Q: The target is a WYL domain-containing protein from Clostridia, possibly a single domain of it: MKRFLRYALEHDRRIRAVFMRDGKMVQKTVHVLAFDGETVTLRAGAKGAPFTLPVGDLLSCDYARGDHGED

The starting nanobody, numbered sequentially along its chain, is: QVQLVESGGGLVQAGGSLRLSCTASGRSISNSVVAWFRQAPGKERDRVSAINPDGSNIWYHDSVKGRFTISRDNAKNTVYLQMNSLKPEDTAVYYCAAVEIDYGGDSDGYDYWGQGTQVTVSS

A: All structures and binding effects discussed here are computed, not measured.

Q: What does Ala50 to Val do in the binder's CDR2?

A: It is predicted to impair binding severely. Ala50 rests against the target's Leu59, whereas the mutant has no reliable docked structure. Valine's extra methyl groups may not fit there.

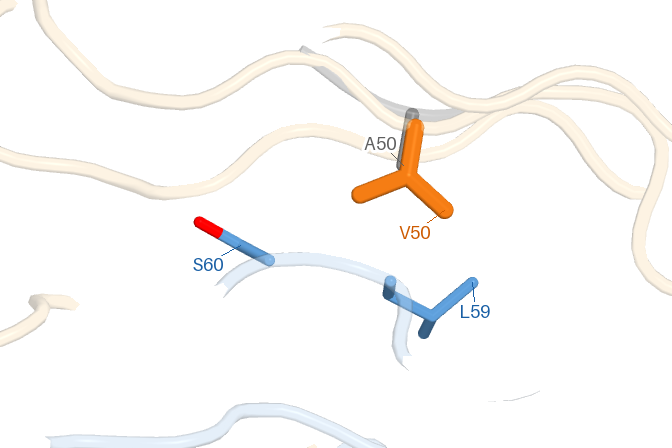
Ala50 to Val, overlaid on the earlier pose near the target's Leu59 and Ser60, with the old side chain gray, the new one orange and target residues blue. Dashes in these pictures mark polar contacts in a single prediction; some don't hold up in repeat predictions, and the text doesn't count them.

Q: And Ala98 to Pro, in CDR3?

A: The mutation is predicted to be strongly deleterious. Ala98 only grazes the target's Met25, yet proline leaves the binding mode uncertain. Its rigid ring and missing amide hydrogen may distort the base of the loop.

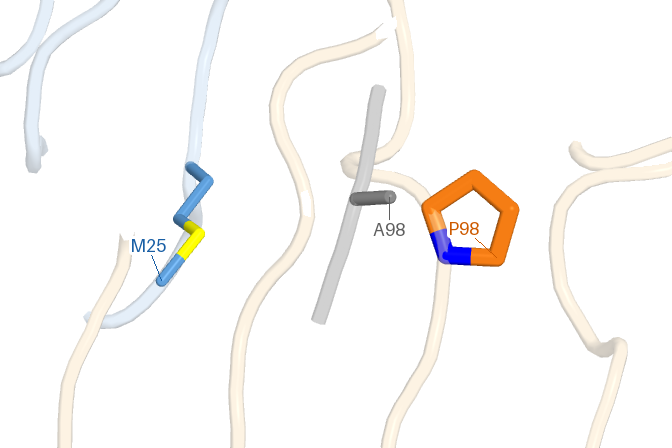
Ala98 to Pro, near the target's Met25.

Q: How does Ala35 to Ile fare in CDR1?

A: It is predicted to impair binding. Alanine lies against the target's Met25, and with isoleucine no convincing complex emerges. A hydrophobic neighbor does not necessarily leave room for more bulk.

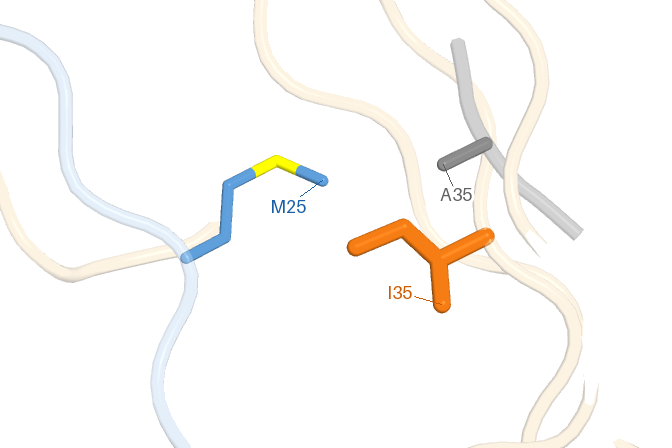
Ala35 to Ile, beside the target's Met25.

Q: What about Ser107 to Trp in CDR3?

A: The effect is predicted to be neutral. Both residues hydrogen-bond to the target's Arg16 through their backbone, and the large ring adds no contact. The starting design remains the current lead.

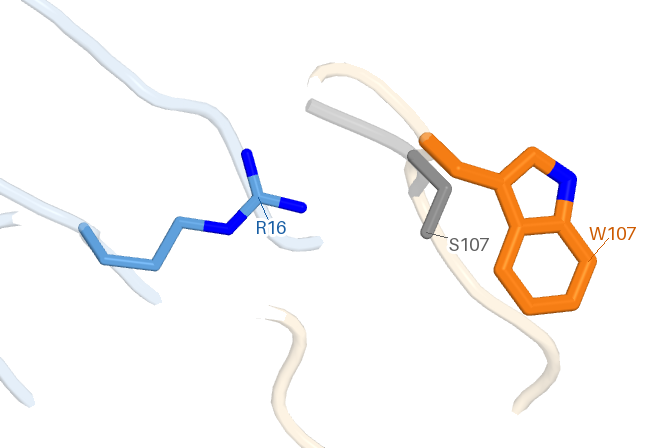
Ser107 to Trp, with the target's Arg16.

Q: And Tyr103 to Val, in the same loop?

A: This is predicted to impair binding greatly. Tyrosine packs against the target's Arg16, Asp62 and Arg65, hydrogen-bonds to Asp62 and pairs backbone to backbone with Arg65. The mutant cannot be placed reliably, perhaps because valine lacks both the reach and the polar tip.

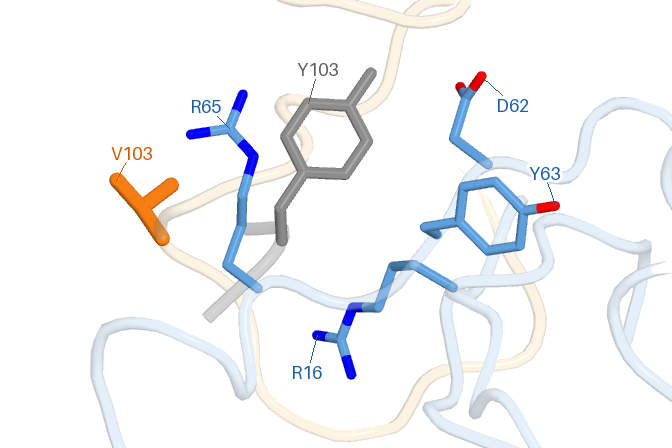
Tyr103 to Val, overlaid on the earlier pose near the target's Arg16, Asp62, Tyr63 and Arg65.

Q: What happens with Ala35 to Val?

A: It is predicted to be deleterious. As with isoleucine, a dependable pose is missing, suggesting that even a modest branched side chain crowds the spot where alanine meets the target's Met25.

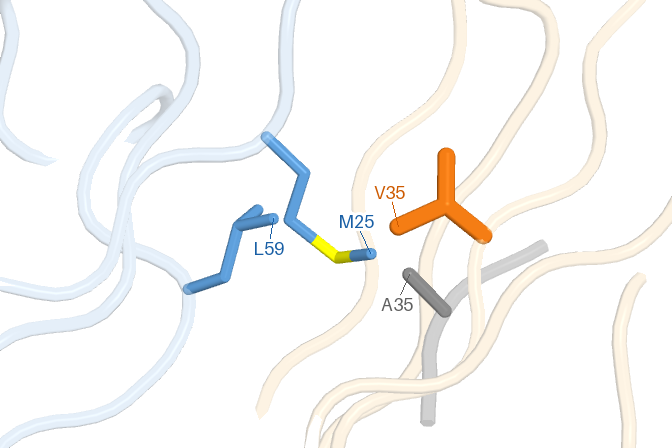
Ala35 to Val, near the target's Met25 and Leu59.

Q: And Asn57 to Tyr in CDR2?

A: The mutation is predicted to impair binding sharply. Asparagine hydrogen-bonds to the target's Asp62 and the backbone of Cys61. Tyrosine gives no trustworthy complex, possibly because its long ring cannot reproduce a compact amide's bonding geometry.

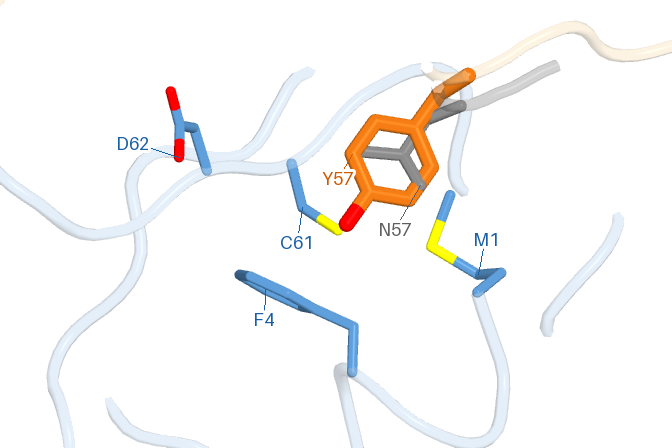
Asn57 to Tyr, near the target's Met1, Phe4, Cys61 and Asp62.

Q: What does Val33 to Leu do in CDR1?

A: It is predicted to be highly deleterious. Valine nestles among the target's Val18, Met25 and Ser60, while the mutant's docking is unresolved. Leucine is also hydrophobic, so length or shape is the likely problem.

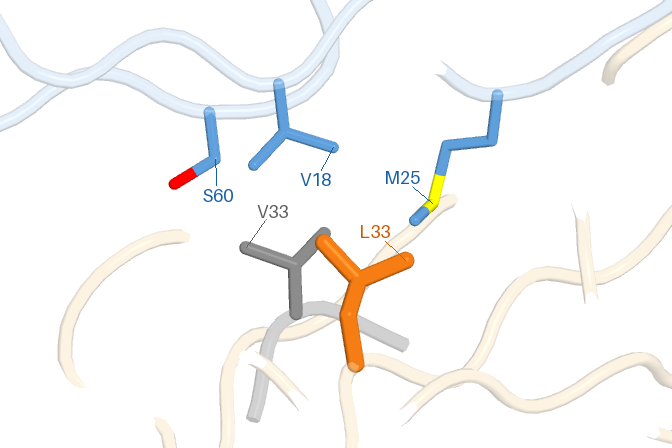
Val33 to Leu, among the target's Val18, Met25 and Ser60.

Q: How about Val99 to Ile in CDR3?

A: This is predicted to improve binding. Isoleucine keeps valine's contacts with the target's Val18 and Met25 and also reaches Val26 and Gln27. The added carbon seems to fill available space along that strand, and this mutant becomes the current lead.

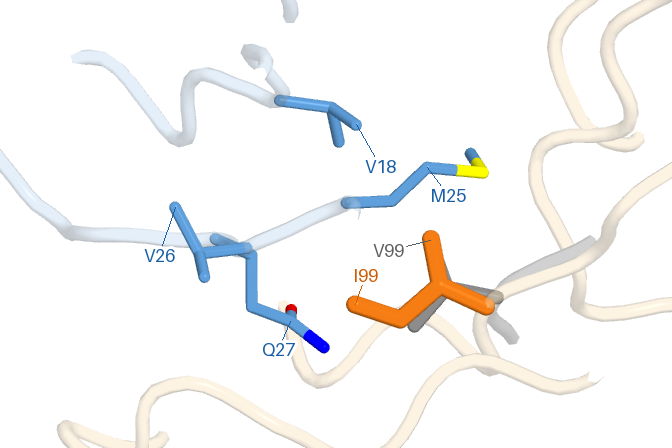
Val99 to Ile, with the target's Val18, Met25, Val26 and Gln27.

Q: On that background, what about Tyr110 to Glu in CDR3?

A: The mutation is predicted to be strongly beneficial, and it joins Ile99 in the current lead. Neither residue touches the target consistently, so direct contacts do not explain the gain. Elsewhere, the binder's Val33 trades the target's Ser60 for Leu59, and its Phe37 trades Met20 for Gly23. An effect on loop shape or overall charge is possible.

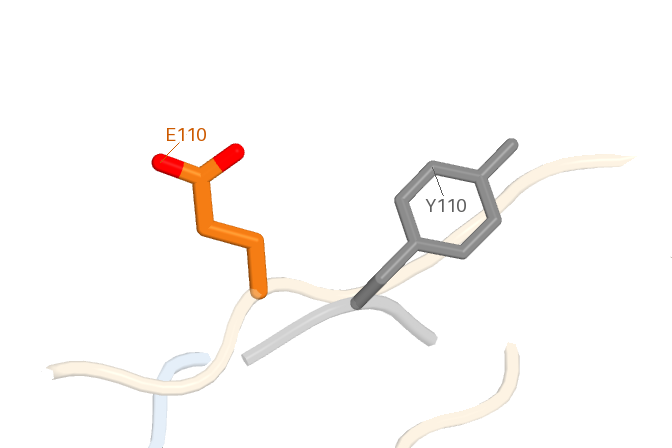
Tyr110 to Glu, with no target residue close enough to draw.

Q: And Asp102 to Tyr, also in CDR3?

A: It is predicted to impair binding. The backbone hydrogen bonds to the target's Arg16 and Gln27 survive, but the ring adds nothing, and the binder's Phe37 loses the target's Gly23 and Lys24. Negative charge near Arg16 may be useful.

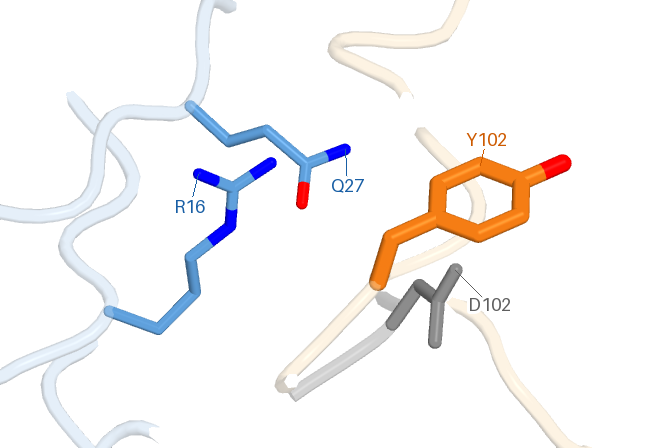
Asp102 to Tyr, beside the target's Arg16 and Gln27.

Q: What comes of Ser107 to His?

A: It is predicted to be neutral and is not carried forward. Like serine and tryptophan, histidine bonds to the target's Arg16 through its backbone, so the side chain appears to matter little.

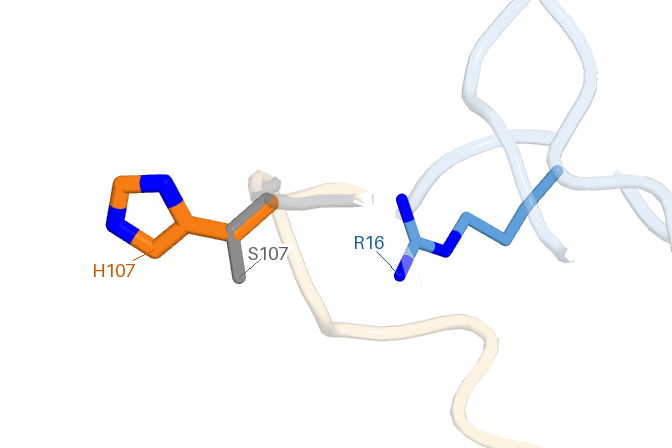
Ser107 to His, with the target's Arg16.

Q: And Gly104 to Tyr in CDR3?

A: This is predicted to impair binding substantially. Glycine only brushes the target's Arg65, whereas tyrosine packs against Arg65 and Gly66 and makes a backbone hydrogen bond to His68. However, the binder's Val33 and Ala35 both lose the target's Met25. The new peripheral contacts may come at the expense of central packing.

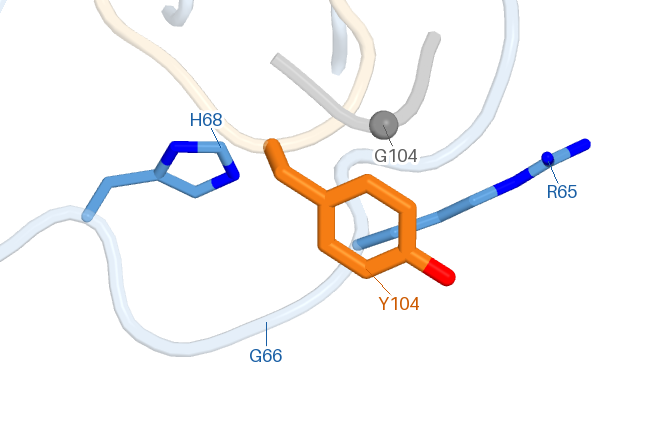
Gly104 to Tyr, near the target's Arg65, Gly66 and His68.

Q: What does Asp111 to Thr do, late in CDR3?

A: It is predicted to be very deleterious. Threonine retains the hydrogen bond to the backbone of the target's Met25 but loses aspartate's packing on that residue. The binder's Arg45 also loses its bond to the target's Gly23, so the disturbance seems to spread into the framework.

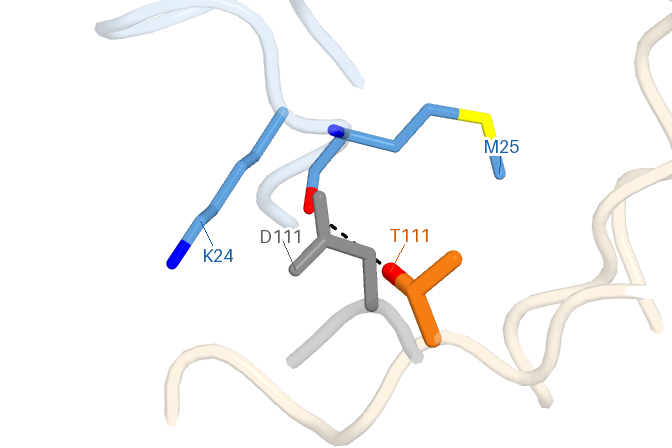
Asp111 to Thr, beside the target's Lys24 and Met25.

Q: How does Tyr103 to Ser fare?

A: The mutation is predicted to impair binding severely. In the current lead, tyrosine packs against the target's Arg16, Cys61 and Asp62 and hydrogen-bonds to Ser60. Serine makes only a backbone pairing with Arg65, and the binder's Asp102 loses its bond to Arg16. A hydroxyl without the ring's reach appears insufficient.

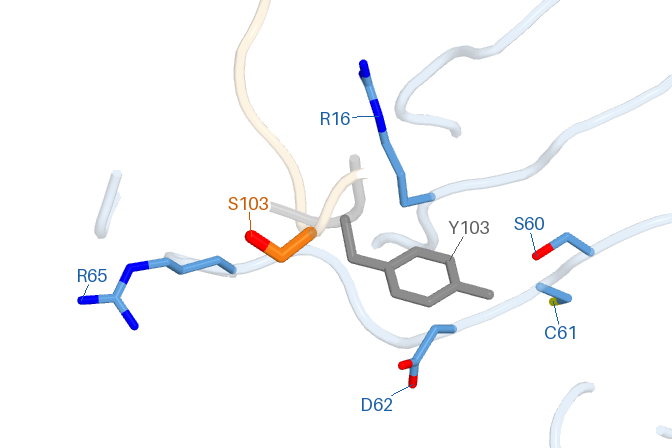
Tyr103 to Ser, near the target's Arg16, Ser60, Cys61, Asp62 and Arg65.

Q: And Asp102 to Asn?

A: It is predicted to be strongly deleterious. The backbone bonds to the target's Arg16 and Gln27 persist, though the binder's Ala35 loses the target's Met25. Both replacements here remove a negative charge, which may be the shared cost, but the local contacts do not explain why asparagine fares worse than tyrosine.

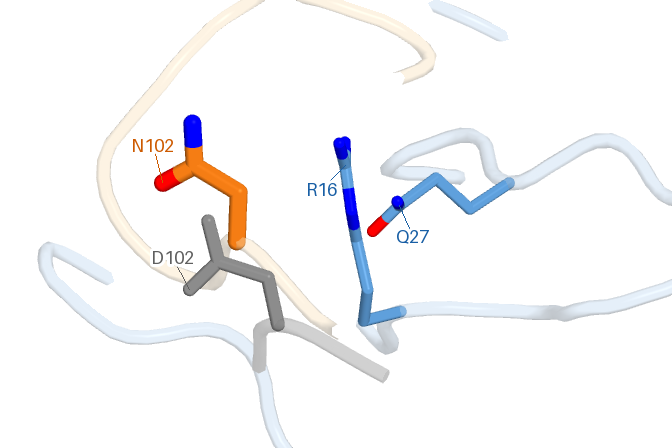
Asp102 to Asn, beside the target's Arg16 and Gln27.

Q: What about Ile99 to Val, with Glu110 in place?

A: The reversal is predicted to impair binding greatly. Valine touches the target's Met25 and Gln27 but loses Val18 and Val26. Isoleucine's extra reach therefore seems important with Glu110 too.

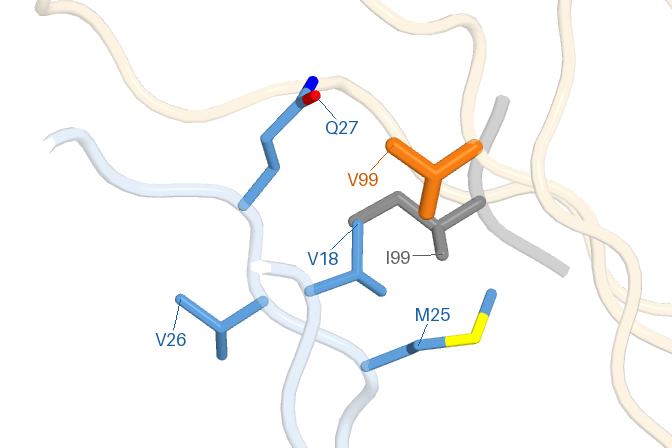
Ile99 to Val, with the target's Val18, Met25, Val26 and Gln27.

Q: And Asp111 to Tyr?

A: This is predicted to be highly deleterious. Tyrosine packs against the target's Lys24 and Met25 but gives up the hydrogen bond to the Met25 backbone. Since threonine keeps only the bond and tyrosine only packing, aspartate may suit this position by supplying both, along with a negative charge.

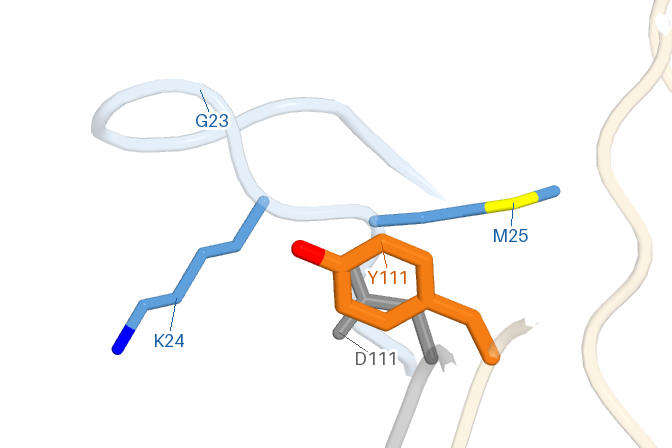
Asp111 to Tyr, near the target's Gly23, Lys24 and Met25.

Q: What happens with Tyr103 to Lys?

A: It is predicted to impair binding. Lysine packs against the target's Asp62 and forms a salt bridge with it, but loses tyrosine's contacts with Arg16, Ser60 and Cys61. The charge pair may partly compensate, which would fit the milder penalty than with serine or valine.

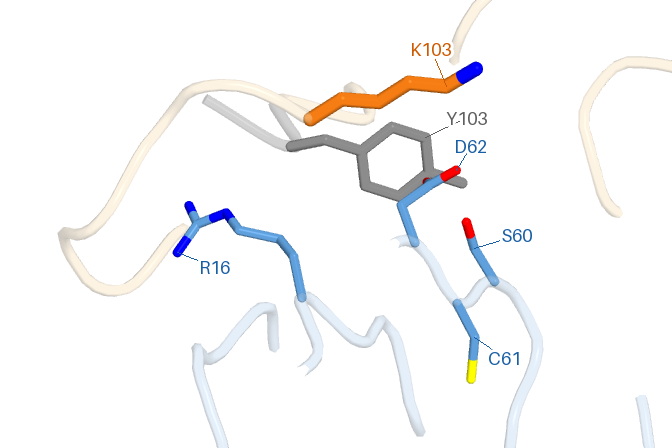
Tyr103 to Lys, near the target's Arg16, Ser60, Cys61 and Asp62.

Q: Which design comes out best overall?

A: The one combining Val99 to Ile and Tyr110 to Glu. It is predicted to improve binding greatly over the start, although its modelled interface is only moderately certain.

Its sequence is: QVQLVESGGGLVQAGGSLRLSCTASGRSISNSVVAWFRQAPGKERDRVSAINPDGSNIWYHDSVKGRFTISRDNAKNTVYLQMNSLKPEDTAVYYCAAIEIDYGGDSDGEDYWGQGTQVTVSS

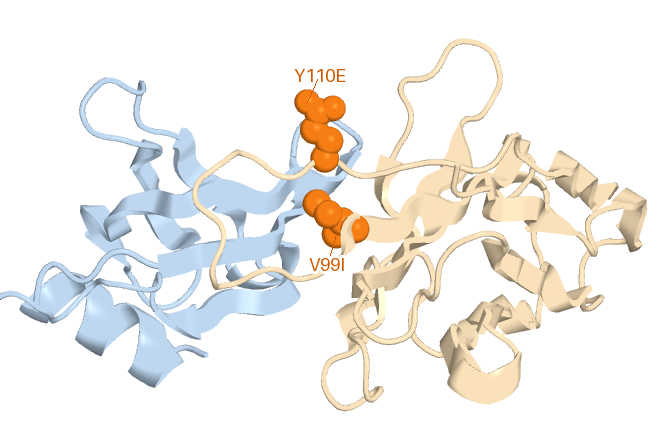
The final complex, with the target pale blue, the binder pale orange and the changed side chains, Ile99 and Glu110, as orange spheres.

Q: What does this target want from a binder?

A: The predictions favor closely fitted hydrophobic side chains against the target's Val18, Met25 and Leu59: valine at binder position 33, alanine at 35 and 50, and isoleucine at 99. Framework residues support this patch, with Phe37 on the target's Met25 and Arg47 forming a salt bridge with its Asp57.

Around it, they favor the binder's Tyr103 spanning the target's Arg16 and Asp62, compact polar Asn57, and aspartates at 102 and 111. The CDR3 backbone bonds to the target's Arg16 and Gln27, while the binder's Asp108 pairs with the target's Lys28. Glutamate is favored at binder position 110 without any steady contact, and 107 tolerates larger rings.

The changes to avoid, by these predictions, are extra bulk at binder positions 33, 35, 50, 57 and 104, proline at 98, shortening Ile99, and losing the ring at 103 or the aspartate at 102 or 111.